Q: The target is an antibiotic biosynthesis monooxygenase from a Phycisphaerales bacterium, or possibly one domain of it: MPAAFDFMAPSVSLHLRIRLAPGRRDDFFAFLREAIPFYESPGGIRIELLANSADDHRFIEVVHYATERAYELDQKRVSDDPTMKQFLARWRSFLAEPPIVETYRRHTT

The starting binder is a nanobody: QVQLVESGGGLVQAGGSLRLSCAASGFTVTDALMAWYRQAPGKEREWVAAISDESGTTKYADSVKGRFTISRDNAKNTVYLQMNSLKPEDTAVYYCYVFRRNSYWGQGTQVTVSA

The predicted pose of the binder on its target:
Amino acid sequence: MPAAFDFMAPSVSLHLRIRLAPGRRDDFFAFLREAIPFYESPGGIRIELLANSADDHRFIEVVHYATERAYELDQKRVSDDPTMKQFLARWRSFLAEPPIVETYRRHTT
Amino acid sequence: QVQLVESGGGLVQAGGSLRLSCAASGFTVTDALMAWYRQAPGKEREWVAAISDESGTTKYADSVKGRFTISRDNAKNTVYLQMNSLKPEDTAVYYCYVFRRNSYWGQGTQVTVSA
């Protein structure tokens, strides 16, 4: 009997709170469709986009890392991988202002 | 280890000028988005100015356009905020900010503009 498997239980999550520049929504979505497969390609990374209910230019991009190691390796890609640098520079070009970033680690209650 | 150290704050009369500095270590300022934020007493922290990574393109909040200039000195790994025509409403703690994949904040430097 096949079973539905649960979602990844991430160890680390980045919340990238952003506001898009006027007129850049559709271009940003097209960019993310291209970029997310690249961002997720090392494995242990999953990205979702949360839309603000009251402002259609505000989002939180959530980057989930399965392990602390996956998070550390992704941080190194920022310095070491020219393709990662290009994607991040393009990502930033859509923003009206710098992102606000918070990092969360899994906590048990 | 990312560190940001602000300096250059102080007391200045309205109409005066100040230059803030943010010395960065643990990364290269051209590989990051660098920005200044400020927080006045009883208010939320607000964005002031940004300089993008390799392109060096600058952006400003409407409240400071034409008065403030963000720049950087790549050899010193330092970002500056030149603040001209200062007004009492510019009184705040000014914070240096960096984003690459995550973000980091400096400890802040106080700017006080007297009438």
């Amino acid at each position: 009997m096949p079973a539905a498997f649960d979602f990844m239980a991430p160890s680390v999550s980045l919340h990238l709170r952003i506001r898009l520049a006027p007129g850049r929504r559709d271009d940003f979505f097209a960019f993310l469709r291209e970029a997310i497969p690249f961002y997720e390609s090392p494995g242990g990374i999953r990205i979702e986009l949360l839309a603000n209910s009251a402002d259609d230019h505000r989002f939180i991009e959530v980057v989930h890392y399965a392990t602390e190691r996956a998070y550390e390796l992704d941080q190194k890609r920022v310095s070491d991988d020219p393709t990662m640098k290009q994607f991040l520079a393009r990502w930033r070009s859509f923003l009206a202002e710098p992102p606000i970033v918070e990092t969360y680690r899994r906590h048990t209650t | 280890q990312v560190q940001l150290v602000e300096s250059g704050g102080g007391l200045v009369q309205a109409g005066g000028s100040l230059r803030l500095s943010c010395a960065a270590s643990g990364f290269t300022v051209t590989d990051a988005l660098m920005a200044w934020y400020r927080q006045a007493p009883g208010k939320e922290r607000e964005w002031v100015a940004a300089i993008s990574d390799e392109s060096g393109t600058t952006k400003y909040a409407d409240s400071v356009k034409g008065r403030f200039t963000i720049s950087r000195d790549n050899a010193k790994n330092t970002v500056y905020l030149q603040m001209n025509s200062l007004k009492p409403e510019d009184t705040a703690v000014y914070y240096c900010y960096v984003f690459r994949r995550n973000s980091y904040w400096g400890q802040g430097t106080q700017v006080t503009v007297s009438a």

Where on the target does it sit?

A: It covers a helical stretch from Tyr71 to Arg92, a loop containing Pro98 and Pro99, and strand residues including Leu16 and Val101. Numbering is sequential along each chain, with no antibody scheme. The structures are predicted, and every verdict on binding is computed from their interfaces rather than measured. Each variant is compared with the parent sequence, the best design up to that point.

Q: Tell me whether the S103V variant gains or loses affinity for the target.

A: It gains predicted affinity, and S103V enters the parent sequence. In CDR3, serine and valine both rest against target Val101, but valine plausibly suits that nonpolar neighbour better. Binder Phe99 also picks up a contact with target Leu16.

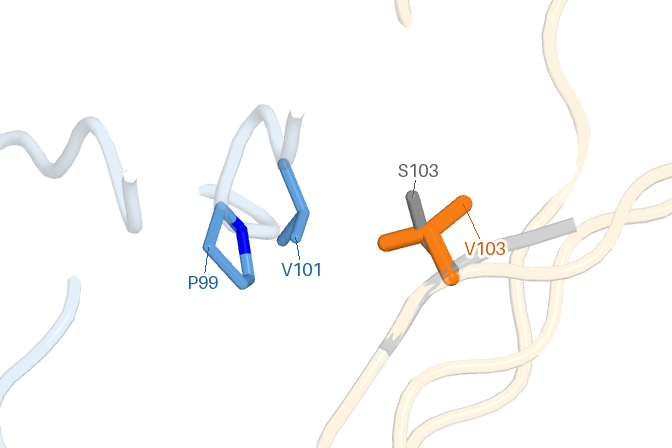
S103V is shown with the old side chain in gray, the new one in orange, and target Pro99 and Val101 in blue. Each close-up shows one of several predicted models, with close polar atoms joined by dashes; the text counts only contacts that most of the models share.

Q: Would R101S be a stronger or a weaker candidate for binding?

A: Much weaker, the prediction suggests. In CDR3, Arg101 forms a salt bridge with target Asp74 and lies against Gln75, Val78 and Met84. Serine hydrogen-bonds to Gln75 and touches Val78, but lacks the charge and reach that probably matter here. Binder Asp31 also loses its salt bridge to target Lys85.

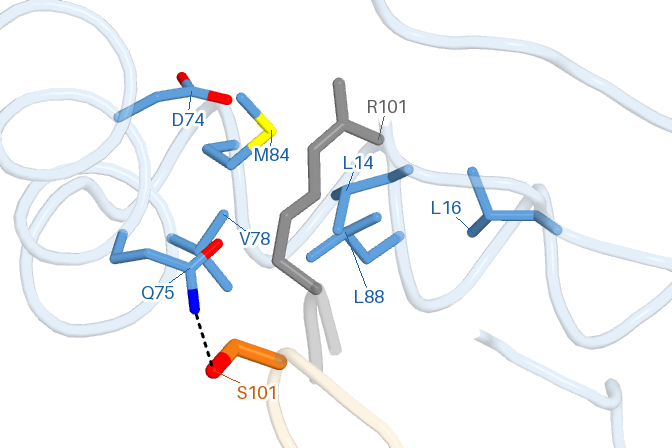
R101S is shown with target Asp74, Gln75, Val78 and Met84.

Q: Is binding preserved in the L33F variant?

A: No, predicted binding is greatly reduced. Leucine and phenylalanine at this CDR1 position both meet target Arg92 and Pro98, so the contacts don't explain the drop. The ring may fit the space poorly.

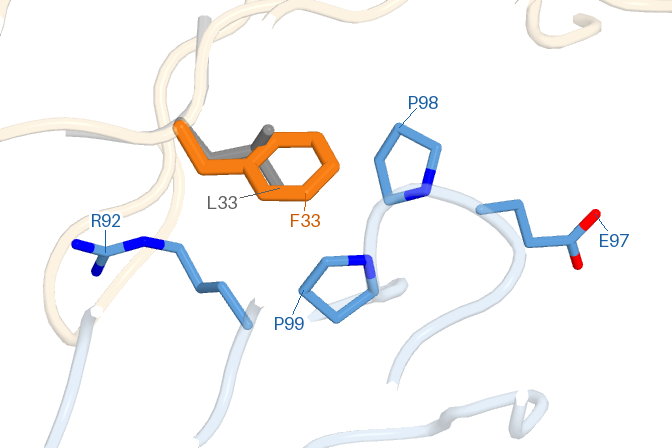
L33F is shown with target Arg92, Glu97, Pro98 and Pro99.

Q: Does L33I gain or lose affinity?

A: It loses modelled affinity. Isoleucine keeps the same two target partners, though binder Asp31 and Arg101 no longer pack against target Lys85 and Gln75, respectively. Since both side chains are hydrophobic and equal in size, shape is a likely factor.

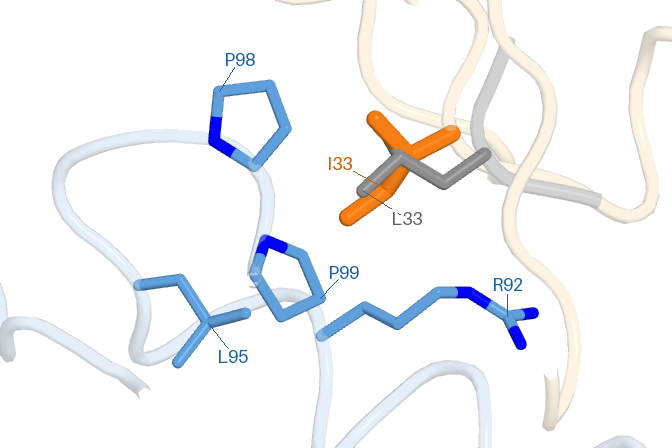
L33I is shown with target Arg92, Leu95, Pro98 and Pro99.

Q: Would D53Q make a stronger or a weaker candidate?

A: Weaker, by prediction. Asp53 in CDR2, which pairs with target Arg92 in the starting model, rests against target Ala89 in the parent. Glutamine instead hydrogen-bonds to Arg92 and the target's Lys85 backbone, which apparently fails to compensate for losing the short acidic side chain.

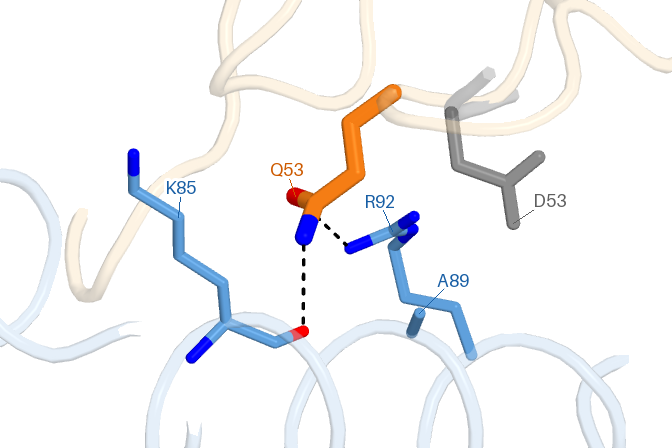
D53Q is shown with target Lys85, Ala89 and Arg92.

Q: Does R101H preserve binding?

A: No, computed binding falls sharply. Histidine hydrogen-bonds to target Tyr65 and Gln75 and touches Leu14, but gives up the Asp74 salt bridge and the Met84 contact. A shorter, mostly neutral side chain seems a poor substitute for arginine.

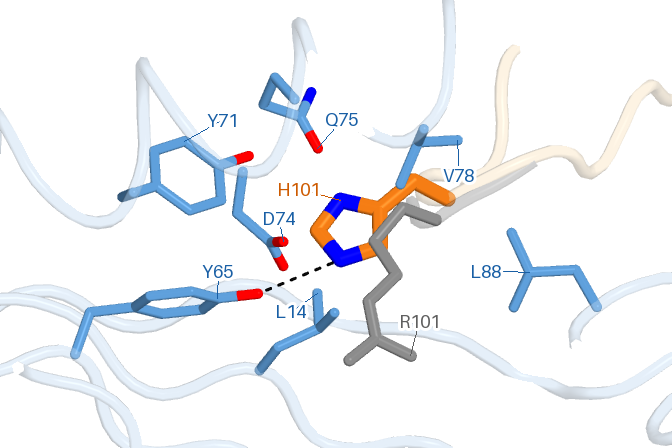
R101H is shown with target Leu14, Tyr65, Asp74 and Gln75.

Q: Tell me whether Y104K gains or loses affinity.

A: Neither; predicted affinity is about the same, and the parent keeps tyrosine. This CDR3 residue only grazes target Gln75, and lysine finds no lasting partner, so little appears to be at stake.

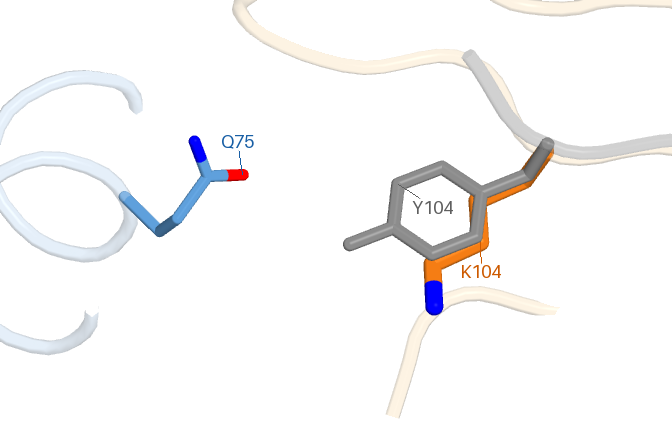
Y104K is shown with target Gln75.

Q: Would the Y97W variant be stronger or weaker?

A: Neither; it seems equivalent in the model and is not carried forward. Tyr97 in CDR3 lies against target Pro98 and hydrogen-bonds to the Pro99 backbone. Tryptophan drops that bond but covers both prolines, perhaps an even trade.

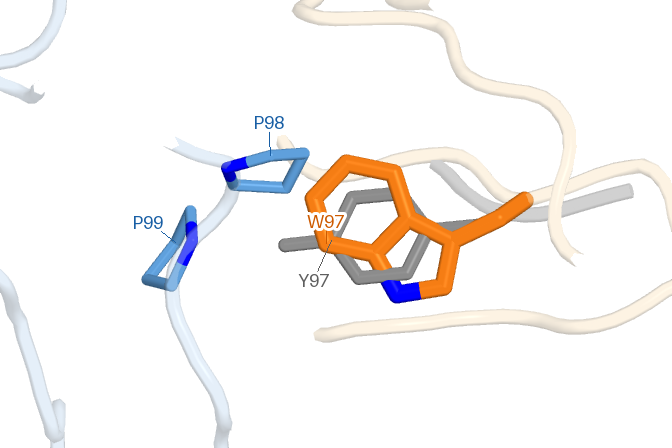
Y97W is shown with target Pro98 and Pro99.

Q: Is binding preserved with R101I?

A: No, it is predicted to be reduced. Isoleucine touches target Asp74, Gln75 and Val78 but cannot form the salt bridge. The loss is smaller than with serine or histidine, possibly because isoleucine mimics the nonpolar stem of arginine.

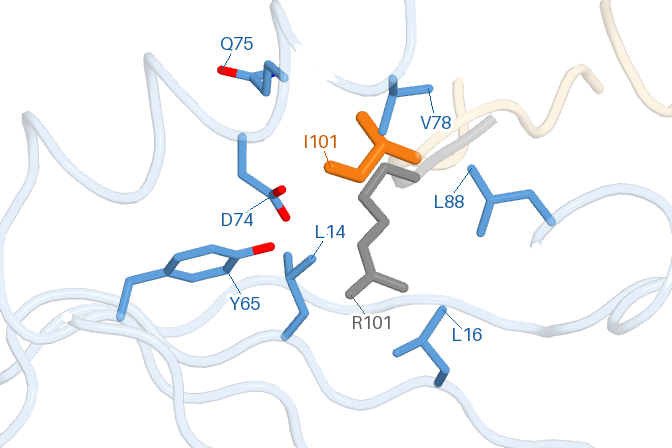
R101I is shown with target Asp74, Gln75 and Val78.

Q: Does the D53T variant gain or lose affinity?

A: It loses computed affinity. Threonine exchanges the contact with target Ala89 for a hydrogen bond to Arg92. Being small and polar is apparently not enough here.

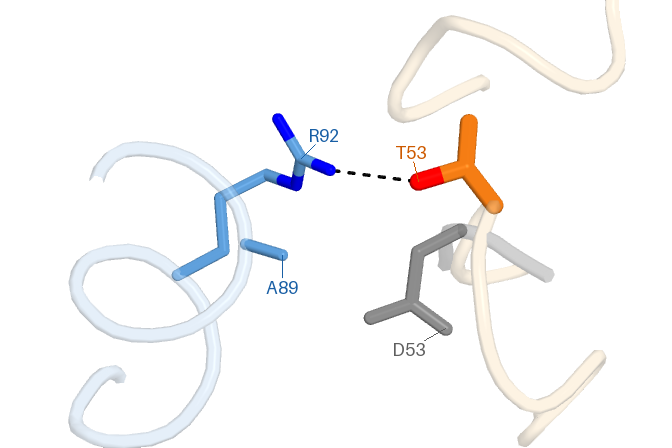
D53T is shown with target Ala89 and Arg92.

Q: Would K59R bind more strongly or more weakly?

A: Neither; the prediction is about level, so lysine stays. In CDR2, Lys59 hydrogen-bonds to the backbone of target Leu95, whereas arginine leans on Ala96. Binder Asp31 gains a backbone hydrogen bond to target Arg92, and these changes may balance out.

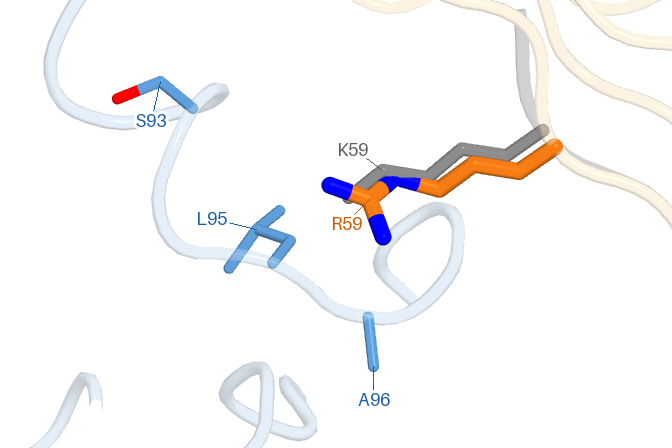
K59R is shown with target Ser93, Leu95 and Ala96.

Q: Does binding hold up in the Y97L variant?

A: No, expected binding is far lower. Leucine loses both the packing against target Pro98 and the bond to the Pro99 backbone. Given that tryptophan is tolerated, the position seems to need an aromatic ring, a common partner for proline.

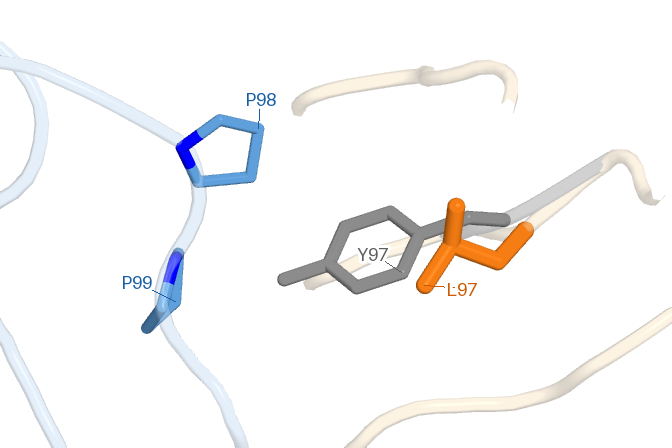
Y97L is shown with target Pro98 and Pro99.

Q: Tell me whether F99Y gains or loses affinity.

A: It loses affinity in the prediction. Phe99 in CDR3 nestles among target Leu16, Trp91, Arg92, Pro99 and Val101. Tyrosine keeps all but Leu16, and its hydroxyl may be unwelcome in this largely nonpolar pocket.

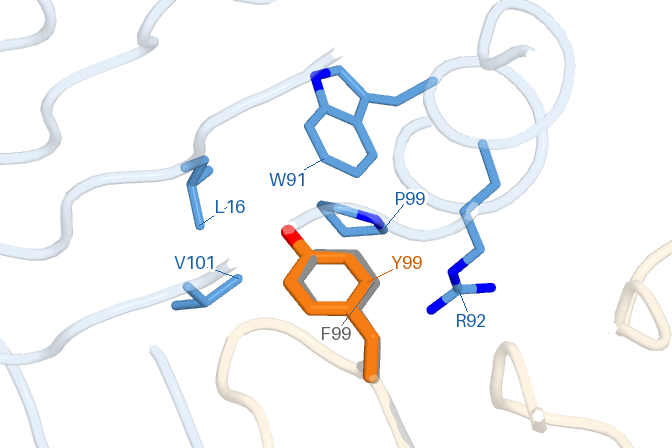
F99Y is shown with target Leu16, Trp91, Arg92, Pro99 and Val101.

Q: Would D31Y be a stronger or a weaker candidate?

A: Weaker, as modelled. Asp31 in CDR1 forms a salt bridge with target Lys85, while tyrosine merely rests against it. The missing charge pair is a plausible cause, although binder Phe99 also loses touch with target Leu16.

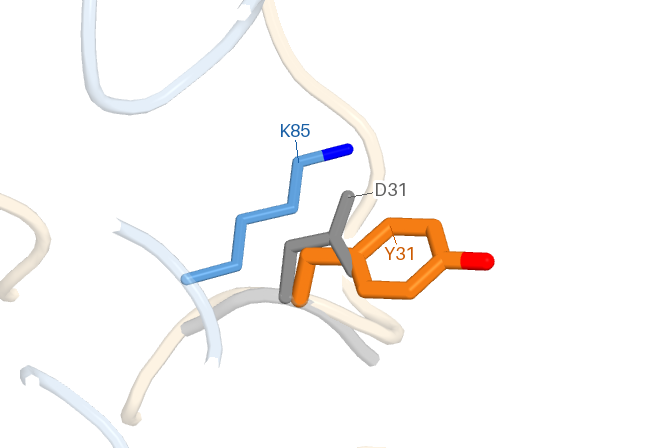
D31Y is shown with target Lys85.

Q: Is binding preserved in the D53E variant?

A: No, predicted binding is reduced. Glutamate forms a salt bridge with target Arg92 but leaves Ala89, as glutamine and threonine do. With the charge unchanged, the loss suggests that aspartate's length and shape matter.

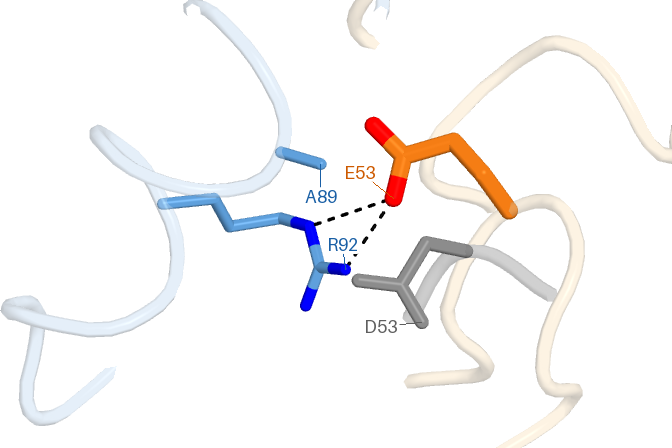
D53E is shown with target Ala89 and Arg92.

Q: Does S52V gain or lose affinity?

A: It gains a great deal of predicted affinity, and S52V joins S103V in the parent sequence. Ser52 in CDR2 has no stable target contact, and valine only brushes target Arg92. Binder Asp31 gains a backbone hydrogen bond to Arg92, while some packing against target Lys85 and Gln75 disappears. These contacts don't account for so large a gain; valine may help settle the neighbouring binder loops.

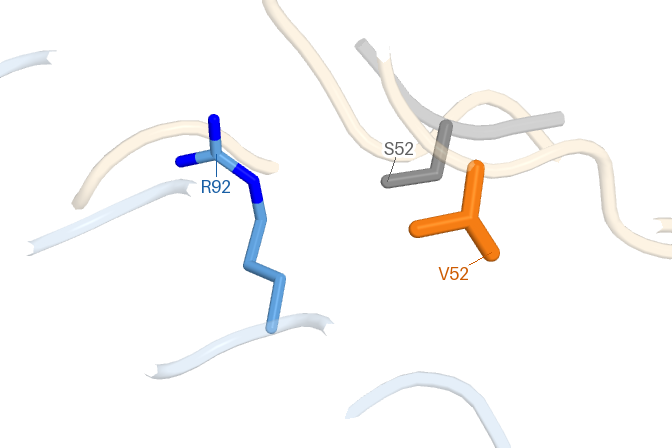
S52V is shown with target Arg92.

Q: Would the F99V variant be stronger or weaker?

A: Weaker, the model suggests. Valine makes a backbone hydrogen bond to target Arg92, but of the ring's packing partners it keeps only Pro99. It probably leaves the pocket underfilled.

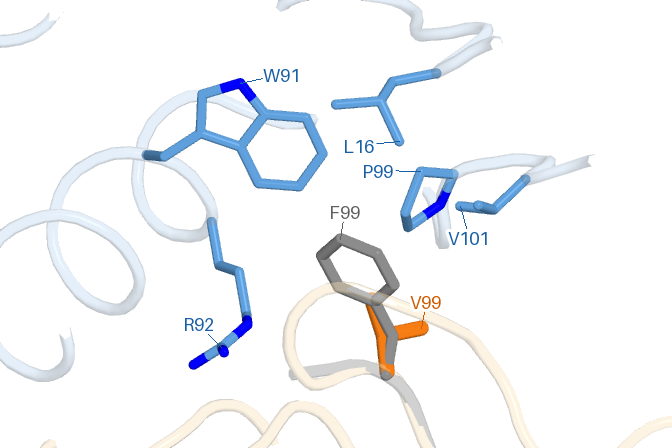
F99V is shown with target Leu16, Trp91, Arg92, Pro99 and Val101.

Q: Does L33V preserve binding?

A: No, computed binding drops. In this parent, leucine touches target Pro98, and valine touches Arg92 as well, so lost contacts are not the explanation. As with phenylalanine and isoleucine, the shape may simply fit less well.

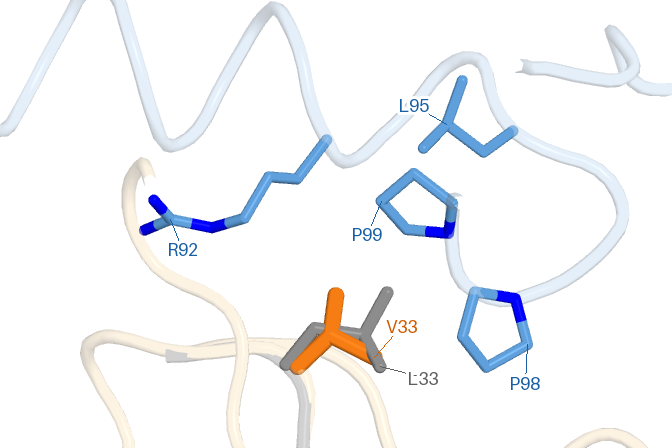
L33V is shown with target Arg92, Leu95, Pro98 and Pro99.

Q: Tell me whether V103F gains or loses affinity.

A: It loses predicted affinity. Both side chains lie against target Val101, so the contacts leave the cause open. Valine's advantage over both serine and phenylalanine suggests a preference for something nonpolar but compact.

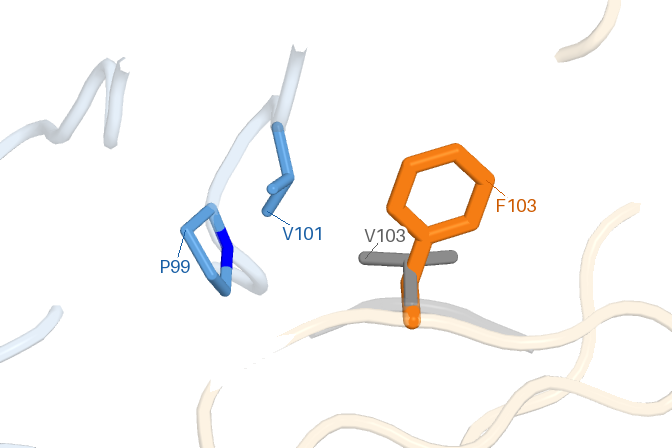
V103F is shown with target Pro99 and Val101.

Q: Which design comes out best overall?

A: The one carrying the substitutions S52V and S103V. It is predicted to bind far better than the starting nanobody, and its interface is modelled with confidence. Its sequence is: QVQLVESGGGLVQAGGSLRLSCAASGFTVTDALMAWYRQAPGKEREWVAAIVDESGTTKYADSVKGRFTISRDNAKNTVYLQMNSLKPEDTAVYYCYVFRRNVYWGQGTQVTVSA

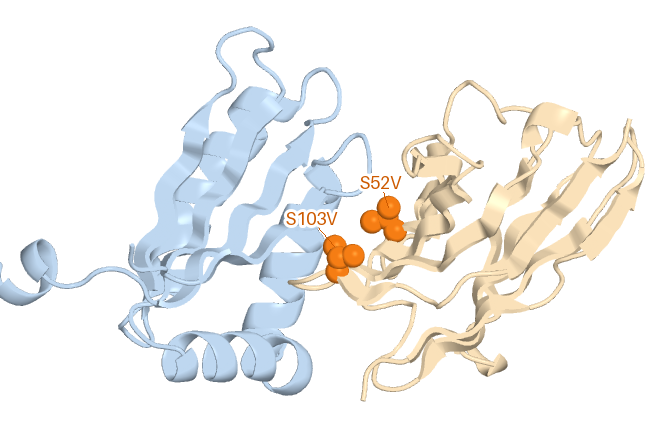
The final complex is shown with the target in pale blue, the binder in pale orange, and the S52V and S103V side chains as orange spheres.

Q: What does this target want from a binder?

A: The predictions favor an interface built largely on CDR3. Binder position 97 needs an aromatic ring against target Pro98 and Pro99, position 99 suits phenylalanine in the pocket by target Leu16 and Trp91, and position 101 suits arginine reaching target Asp74. Around that core, they favor binder Leu33 against target Pro98, binder Asp31 and Asp53 near the target helix bearing Lys85 and Arg92, and compact, nonpolar valines at binder positions 52 and 103. Binder positions 59 and 104 each tolerate the one substitution tried.

The predictions argue against removing the charges at binder positions 31, 53 and 101, lengthening Asp53, reshaping Leu33, adding a hydroxyl at 99 or a ring at 103, and trading the aromatic rings at 97 and 99 for smaller aliphatic side chains.